# Editing a minibinder against a bacterial YCII-related domain-containing protein

The target is a YCII-related domain-containing protein from bacteria.

Target sequence: MKYMLLMCRDEQAWDRLSVTERQQIYGESMKLAQELTSRGQYLSGSPLHPSSSATSVRVRDGKRLVTDGPFAETREQLGGDMLSDVRDLDEAIAIAARVPLARTSTVEVRPLREGPPT

Starting binder sequence: SLGDAAILKKLLQILRDVMKWAQEVKAELEKEKAENPEKAEDYDADIKNAQFAYDLLQKFVDEVKADPANAVKQSDNMANFAKLIYMHLMMLQ

Structure prediction before any mutation:
């Protein structure tokens, strides 16, 4: 079963970390991704630039509305994703708990919708 | 099969290209450290991560050699891992 792990980072807390602390978190994340890859459980990951780099686009009454910044102004912001292939939700939660981000922020686990049978 | 050999050749090329990039990033960071000795601990952390990225990719090169059938099965996942590592190395620049 495929689950998307959505990395929702507290960017202010992240910015207060030292270079050494951030690099330790990157190292743990790379090692976890390698272990999951070896098990066939890591499919892909897409780290994102901070939410300050976001652009939000809407269309209302045929008019394009473009604003700087993320769609929602929340304490935790989307910082990336990991697509996983696991047995069930319990296994997806166990993996999410191993993501270093989960200690200081939130990893949201979302099941992928199945495509049409082929 | 011939298709499997092509998949493995491409996978090894991707892994080794990112490993070469990791060595280049490490070398540049070592140069910057020598030019900025007051920040040596920060550069040492980045240098350690560039070397760790290299070591993780080398492990997959070794796994491809040890179990080619599994590497064919996992080739897209290993290539995606290498892409993730490349993106992390770019952040050290």
């Amino acid at each position: 079963m495929k689950y998307m792990l959505l990395m929702c980072r507290d960017e202010q807390a992240w910015d207060r970390l030292s270079v050494t602390e951030r690099q330790q978190i990157y190292g743990e994340s790379m090692k976890l991704a390698q272990e999951l890859t070896s098990r066939g459980q890591y499919l892909s990951g897409s780290p994102l630039h901070p939410s300050s780099s976001a652009t939000s686009v809407r269309v209302r009454d045929g008019k394009r509305l473009v604003t700087d910044g993320p769609f929602a102004e929340t304490r935790e912001q989307l910082g990336g994703d990991m697509l996983s292939d696991v047995r069930d939700l319990d296994e997806a939660i166990a993996i999410a708990a191993r993501v270093p981000l989960a200690r200081t922020s939130t990893v949201e686990v979302r099941p992928l919708r199945e495509g049409p049978p082929t | 099969s011939l298709g499997d050999a092509a998949i493995l050749k491409k996978l090894l090329q991707i892994l080794r290209d990112v490993m070469k990039w990791a060595q280049e990033v490490k070398a540049e960071l070592e140069k910057e450290k020598a030019e900025n000795p007051e920040k040596a601990e920060d550069y040492d952390a980045d240098i350690k991560n560039a070397q760790f990225a290299y070591d993780l990719l080398q492990k997959f090169v070794d796994e491809v050699k040890a179990d080619p059938a599994n590497a064919v099965k996992q080739s897209d996942n290993m290539a995606n891992f290498a892409k993730l590592i490349y993106m992390h190395l770019m952040m050290l620049q």

Every structure and every change in binding described here comes from computation, not measurement.

## Asn80Trp

Q: The starting sequence is our first working design. On its third helix, Asn80 hydrogen bonds to the backbone of target Leu43. What does Asn80Trp do?

A: Predicted affinity falls sharply, and the mutant cannot be placed reliably on the target. Tryptophan probably cannot reproduce the small amide's hydrogen bond, and its bulk may not fit so close to the target strand.

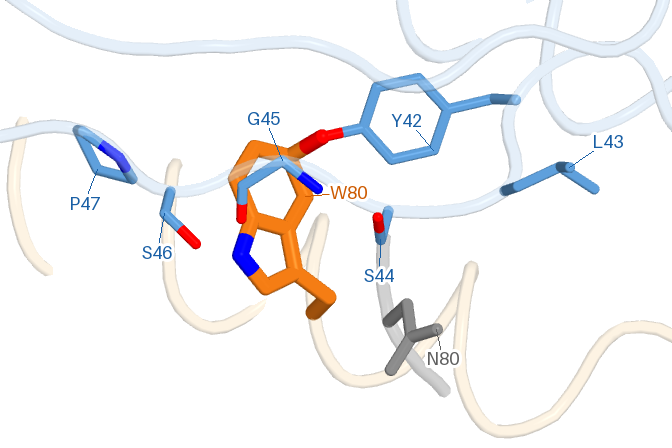
Asn80Trp beside target residues Tyr42 through Pro47, with the old side chain in gray, the new one in orange and the target residues in blue. In every panel, a dashed line is a polar contact in that particular model; only those that persist from model to model count as bonds in the text.

## Leu56Pro

Q: Leu56, on the binder's second helix, rests against target Met30 and Gln34, and its backbone hydrogen bonds to that glutamine. How does Leu56Pro fare?

A: The edit is predicted to be deleterious, and no trustworthy binding mode emerges. Proline lacks the backbone hydrogen a helix needs, so it may distort helix 2 as well as removing leucine's packing.

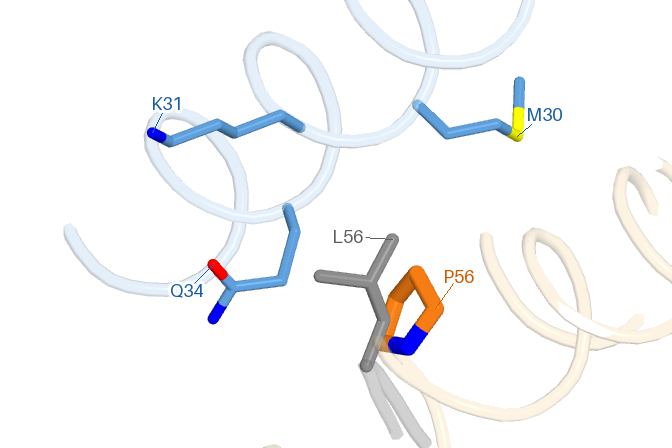
Leu56Pro with target Met30, Lys31 and Gln34.

## Glu63His and Asn80Val

Q: Binder Glu63, on helix 2, grazes target Ser38, while binder Asn80 bonds to the backbone of target Leu43. What happens when Glu63His and Asn80Val are combined?

A: Predicted affinity decreases greatly, leaving the bound arrangement uncertain. Valine's side chain cannot hydrogen bond, so the lost link to the target backbone could explain both this mutant and Asn80Trp. The histidine may also contribute.

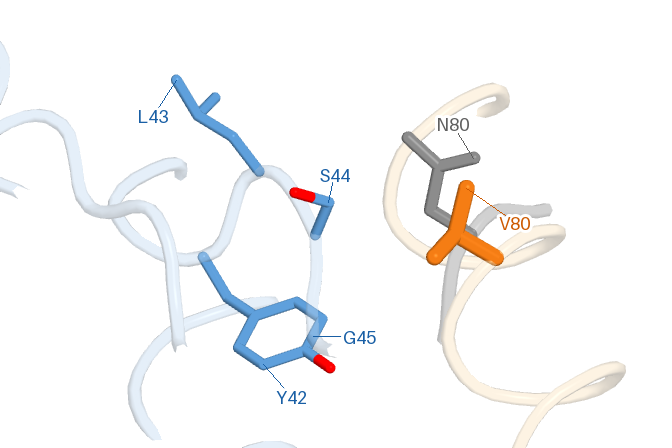
Asn80Val with target Tyr42, Leu43, Ser44 and Gly45.

## Leu56Thr

Q: Leu56Thr puts a smaller, more polar residue where the binder's leucine meets target Met30 and Gln34. What is the effect?

A: It is expected to reduce affinity severely, and the complex cannot be modelled with confidence. Threonine probably covers less of the target methionine than leucine does, and its branching next to the backbone is less suited to a helix.

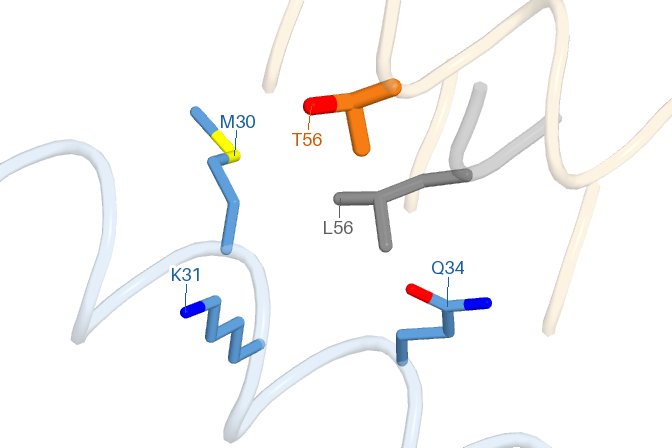
Leu56Thr with target Met30, Lys31 and Gln34.

## Asp46Gln

Q: On binder helix 2, Asp46 hydrogen bonds to target Gln23. What comes of Asp46Gln, which lengthens the side chain and removes its charge?

A: Predicted affinity rises sharply, and the edit joins the working design. Gln46 trades the hydrogen bond for packing against target Val19 and Gln23. Elsewhere, binder Asn49 gains contact with target Met30, and binder His88 loses contact with target Tyr26. An uncharged side chain likely suits the nonpolar valine better than a carboxylate, which is costly to withdraw from water.

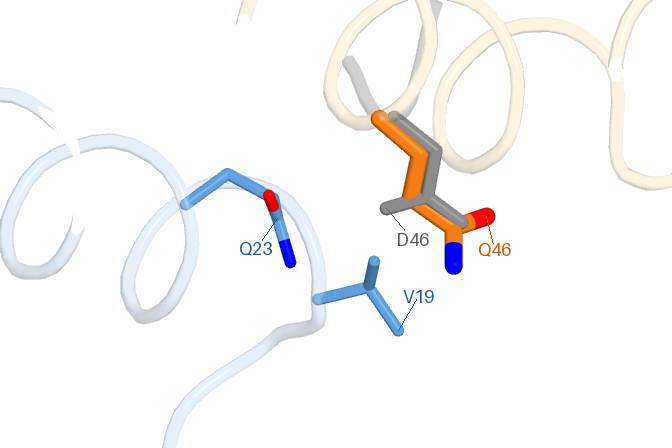
Asp46Gln with target Val19 and Gln23.

## Phe52Leu

Q: Binder Phe52, on helix 2, lies over target Gly27 and Lys31. How does Phe52Leu compare?

A: It is predicted to be beneficial and is carried forward. Leucine keeps both contacts and adds target Met30. Glycine leaves a shallow hollow on a helix surface, and leucine may settle into this one more easily than a broad, rigid ring.

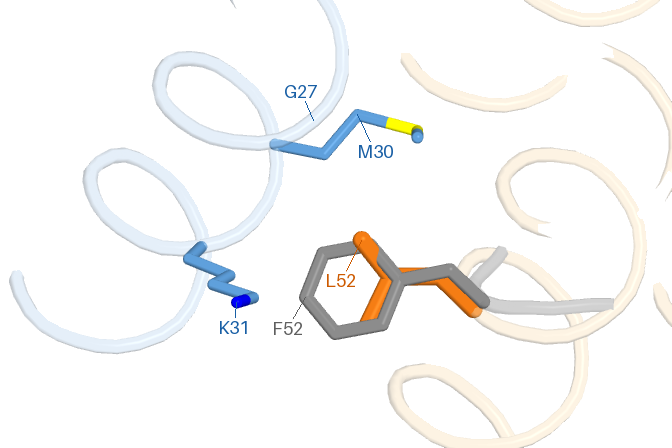
Phe52Leu with target Gly27, Met30 and Lys31.

## Gln46Leu

Q: The working design's Gln46 sits against target Val19 and Gln23. What does making it nonpolar with Gln46Leu do?

A: The edit is predicted to be neutral, so glutamine stays. Leucine touches the same two residues, suggesting that the amide itself contributes little here.

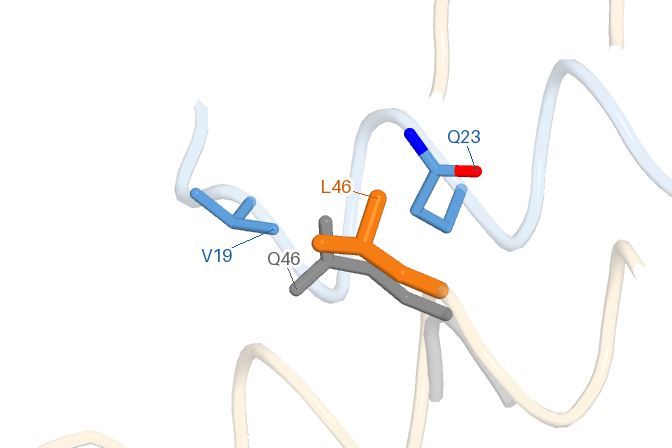
Gln46Leu with target Val19 and Gln23.

## Gln46Tyr and Leu56Asn

Q: Binder Gln46 contacts target Val19 and Gln23, and binder Leu56 contacts target Met30 and Gln34. How does Gln46Tyr with Leu56Asn perform?

A: Predicted affinity falls steeply, and neither edit is kept. Tyrosine retains both partners, but asparagine loses target Met30. Binder Phe81 also leaves target Thr37, while binder Glu63 gains a hydrogen bond to target Ser38. Given the earlier mutants at position 56, losing leucine is the likelier cause, though the two edits cannot be separated.

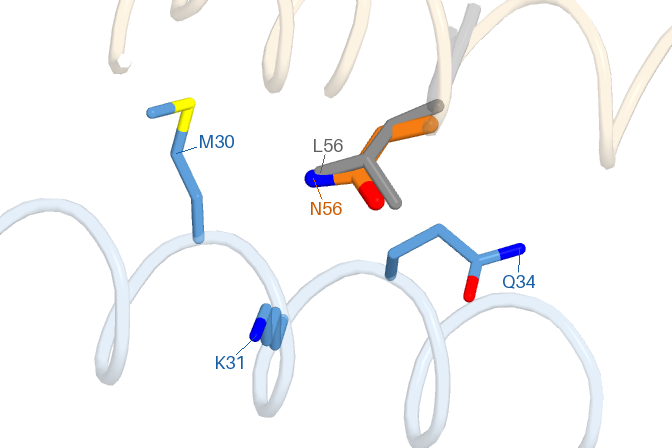
Leu56Asn with target Met30, Lys31 and Gln34.

## Met87Gln

Q: Met87, on binder helix 3, leans on target Pro47. Does Met87Gln make a difference?

A: Predicted affinity is essentially unchanged, and the working design keeps methionine. Glutamine meets the same proline, so this contact may depend more on a flexible side chain's reach than on its being nonpolar.

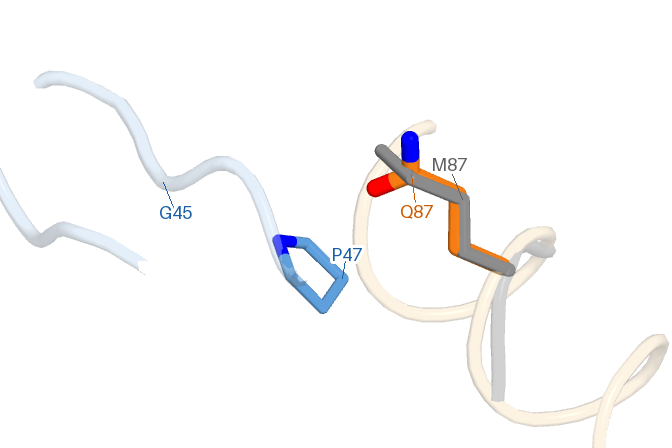
Met87Gln with target Gly45 and Pro47.

## Gln46Ile

Q: Gln46Ile places a branched hydrocarbon where the binder's glutamine touches target Val19 and Gln23. What follows?

A: Little change in affinity is expected, and the edit is set aside. Isoleucine preserves both contacts. As with leucine, it seems enough for an uncharged side chain to cover this patch.

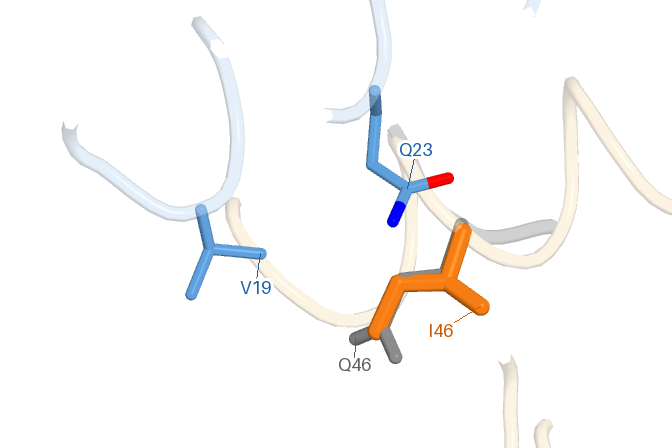
Gln46Ile with target Val19 and Gln23.

## Glu41Phe

Q: Binder Glu41, on helix 2, only brushes target Thr20. What does an aromatic ring do here, in Glu41Phe?

A: Predicted affinity decreases, so glutamate remains. Phenylalanine makes fuller contact with target Thr20, which does not explain the decline. One possibility is that much of the ring stays exposed to water at this edge of the interface.

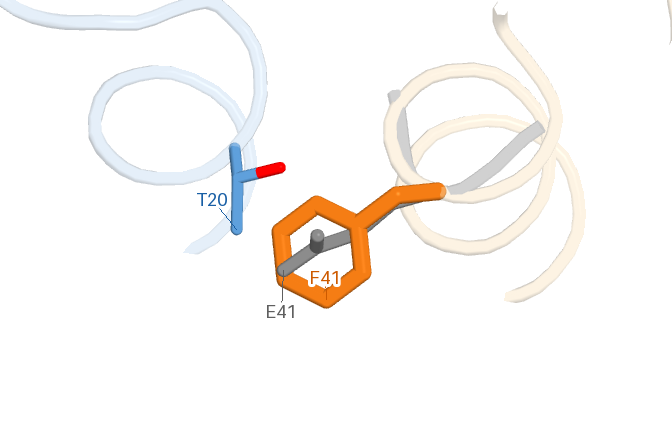
Glu41Phe with target Thr20.

## Glu41Lys and Leu84Lys

Q: Binder Glu41 skims target Thr20, and binder Leu84, on helix 3, nestles against target Tyr42 and Pro47. What is the result of Glu41Lys plus Leu84Lys?

A: The pair is predicted to be deleterious and is dropped. Binder Lys41 remains marginal, while Lys84 gives up leucine's partners to touch target Gly45 and hydrogen bond to its backbone. Binder Asn80 loses target Leu43 and Ser44, and binder Gln46 loses target Val19, although helix 2 gains contacts with target Lys31 and Gln34. A charge in the nonpolar site at 84 plausibly unsettles the interface, but neither edit is tested alone.

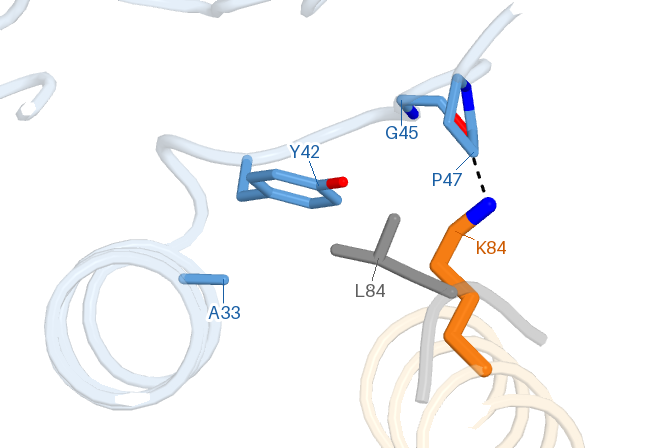
Leu84Lys with target Ala33, Tyr42, Gly45 and Pro47.

## Leu56His

Q: Binder Leu56 still lies against target Met30 and Gln34. How does Leu56His, which introduces a polar ring, turn out?

A: A large loss of affinity is predicted, with no dependable placement of the binder, so leucine stays. Histidine is similar in size to leucine, which suggests that the site needs nonpolar character and a matching shape as well as volume.

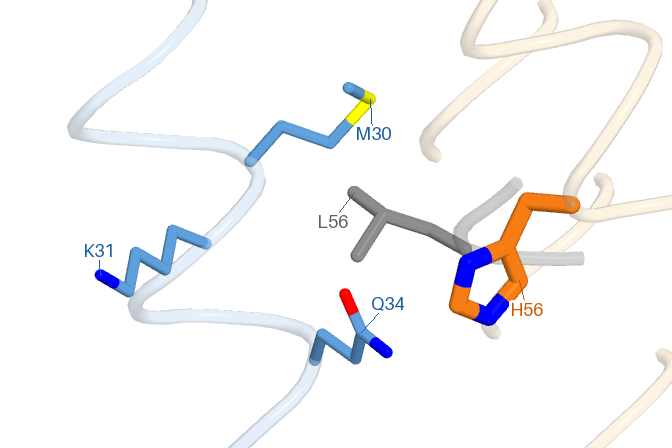
Leu56His with target Met30, Lys31 and Gln34.

## Phe81His and His88Val

Q: On binder helix 3, Phe81 covers target Ala33, Gln34 and Thr37, and the binder's His88 touches target Met30. What do Phe81His and His88Val do together?

A: They are expected to reduce affinity and are not retained. The new histidine loses target Ala33, while the valine meets target Ser29 and Met30. The binder shifts, pulling its Gln46 off target Val19 and Gln23 and moving its Asp42 into a salt bridge with target Arg22. Poorer nonpolar packing at 81 may be responsible, but either edit could drive the movement.

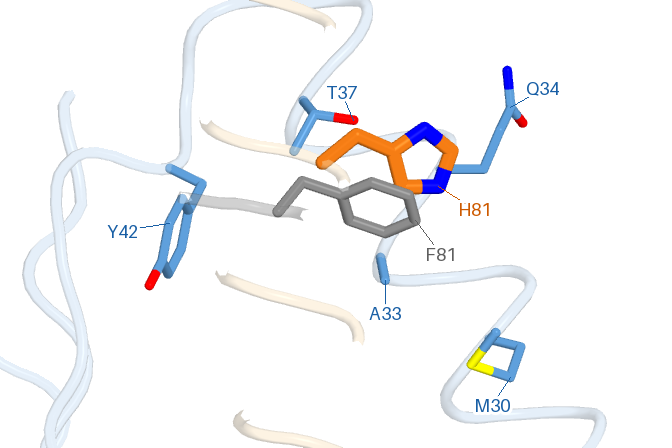
Phe81His with target Met30, Ala33, Gln34, Thr37 and Tyr42.

## Ala6Lys

Q: Ala6, on binder helix 1, makes no lasting contact with the target. What does Ala6Lys change?

A: Predicted affinity holds about level, and alanine stays. Lysine finds no regular partner on the target either, and since both residues suit helices, the fold is probably undisturbed.

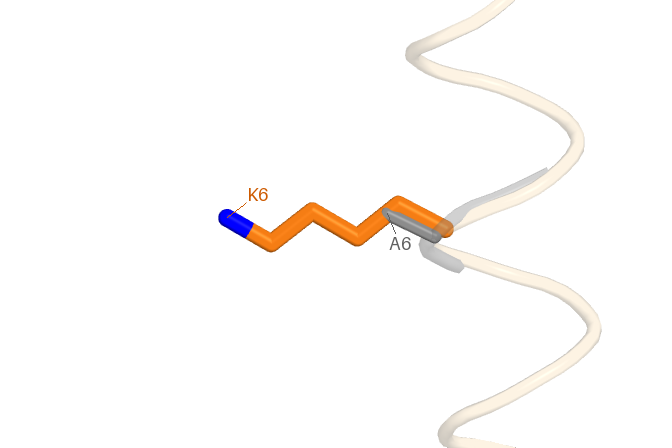
Ala6Lys, with no target residue near enough to draw.

## Ile85Gln

Q: Ile85, on binder helix 3, presses against target Met30. How does the design respond to Ile85Gln?

A: Predicted affinity falls, and isoleucine is kept. Glutamine still touches the methionine, but binder Asn49, Asn80 and Phe81 lose target Met30, Ser44 and Thr37, respectively. Binder Lys59 and Glu63 pick up target Gln34 and Ser38. A polar amide is probably a poor companion for methionine and loosens the surrounding packing.

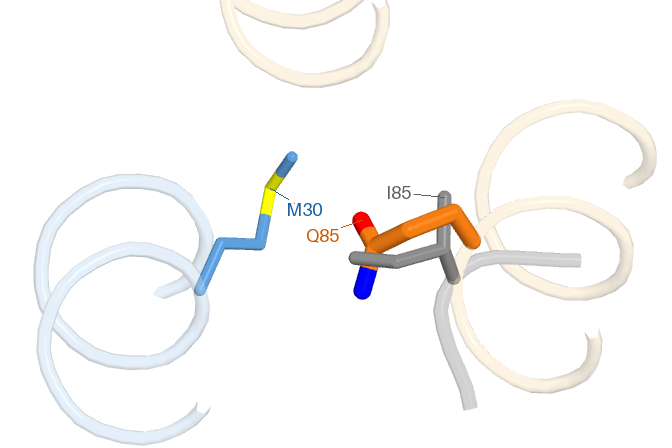
Ile85Gln with target Met30.

## Trp21Lys and Phe60Thr

Q: Binder Trp21, on helix 1, has no consistent target contact, while binder Phe60, on helix 2, lies against target Gln34 and Thr37. What happens with Trp21Lys and Phe60Thr?

A: Predicted affinity increases, and both edits enter the working design. Threonine replaces the ring's packing with a hydrogen bond to target Gln34. Binder Glu63 also bonds to that glutamine, binder Lys59 rests against it, and binder Leu56 reaches target Lys31. A small polar residue may let its neighbours gather around the glutamine, but an effect of Trp21Lys on the binder's fold could also account for the gain.

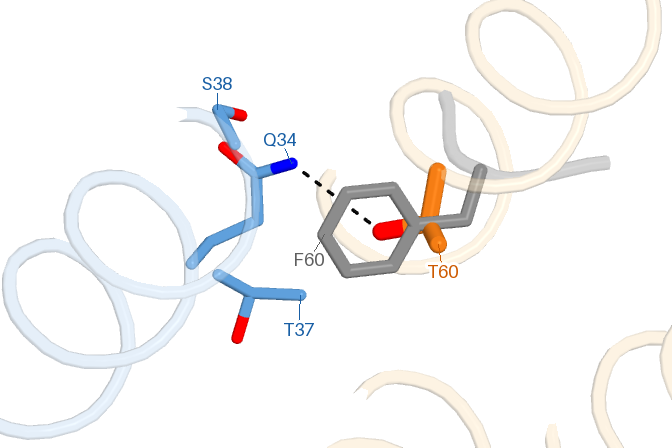
Phe60Thr with target Gln34, Thr37 and Ser38.

## Gln46Leu in a new background

Q: In the updated working design, Gln46 still meets target Val19 and Gln23. How does Gln46Leu fare now?

A: Once more it is predicted to be neutral and is not adopted. Leucine holds the same partners, and a new contact between binder Ala45 and target Thr20 brings no evident advantage.

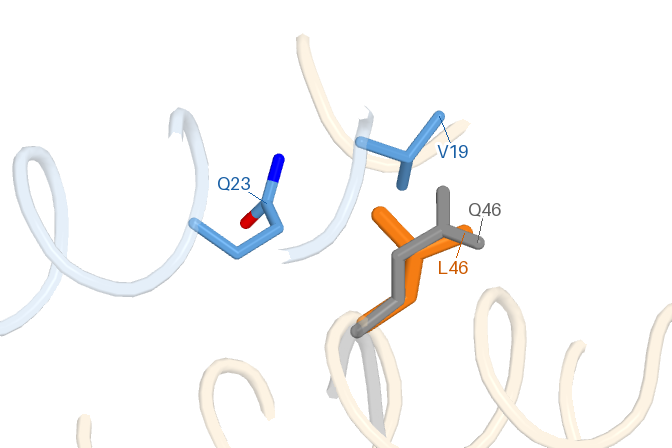
Gln46Leu with target Val19 and Gln23.

## Glu41Gln

Q: Binder Glu41 makes only glancing contact with target Thr20. What does Glu41Gln, which keeps the shape but removes the charge, do?

A: Predicted affinity hardly moves, so glutamate stays. Glutamine's contact is just as faint, suggesting that the negative charge matters little here.

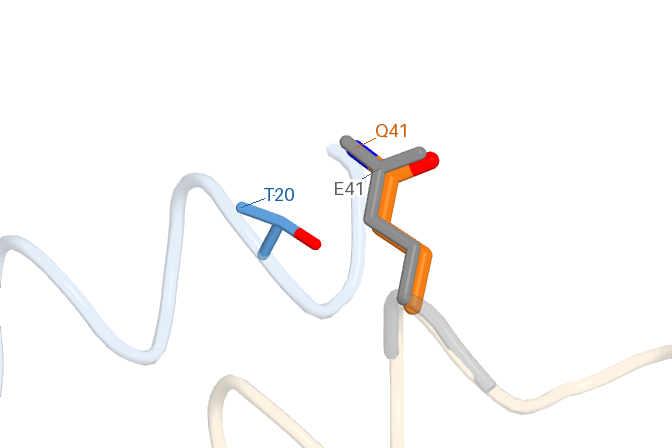
Glu41Gln with target Thr20.

## The best design

The best design carries Trp21Lys, Asp46Gln, Phe52Leu and Phe60Thr. Its predicted affinity is far higher than that of the start, and its interface is modelled with confidence.

Final binder sequence: SLGDAAILKKLLQILRDVMKKAQEVKAELEKEKAENPEKAEDYDAQIKNAQLAYDLLQKTVDEVKADPANAVKQSDNMANFAKLIYMHLMMLQ

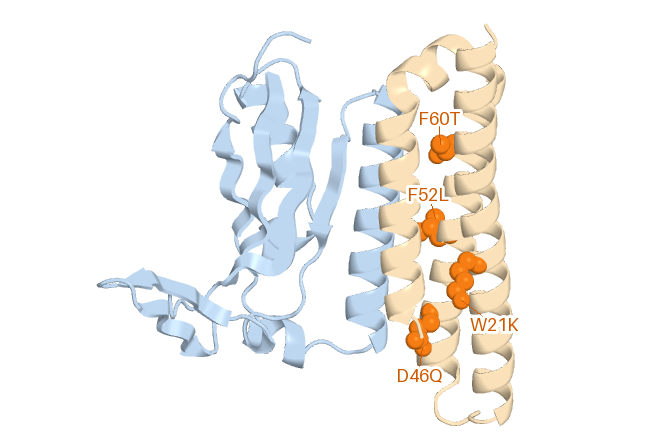
The whole final complex, with the target in pale blue, the binder in pale orange and the side chains that differ from the start as orange spheres.

## What this target wants from a binder

The predictions favor nonpolar packing around target Met30, supplied by binder Leu52, Leu56 and Ile85. Leucine is preferred to phenylalanine at 52, and to proline, threonine, asparagine or histidine at 56. On helix 3, they favor Asn80 bonding to the backbone of target Leu43. Binder Phe81 and Leu84, which together cover target Ala33, Tyr42 and Pro47, also seem best left nonpolar, though that evidence comes from paired edits.

At binder position 46, facing target Val19 and Gln23, the predictions favor an uncharged side chain, with glutamine, leucine and isoleucine about equal. Hydrogen bonds from binder Thr60 and Glu63 appear to suit target Gln34, although Phe60Thr is only seen alongside Trp21Lys. Glutamine is tolerated at binder positions 41 and 87, as is lysine at 6.

The changes to avoid, as modelled, are polar residues at binder positions 56 and 85, loss of the hydrogen-bonding side chain at 80, aspartate at 46 and phenylalanine at 41.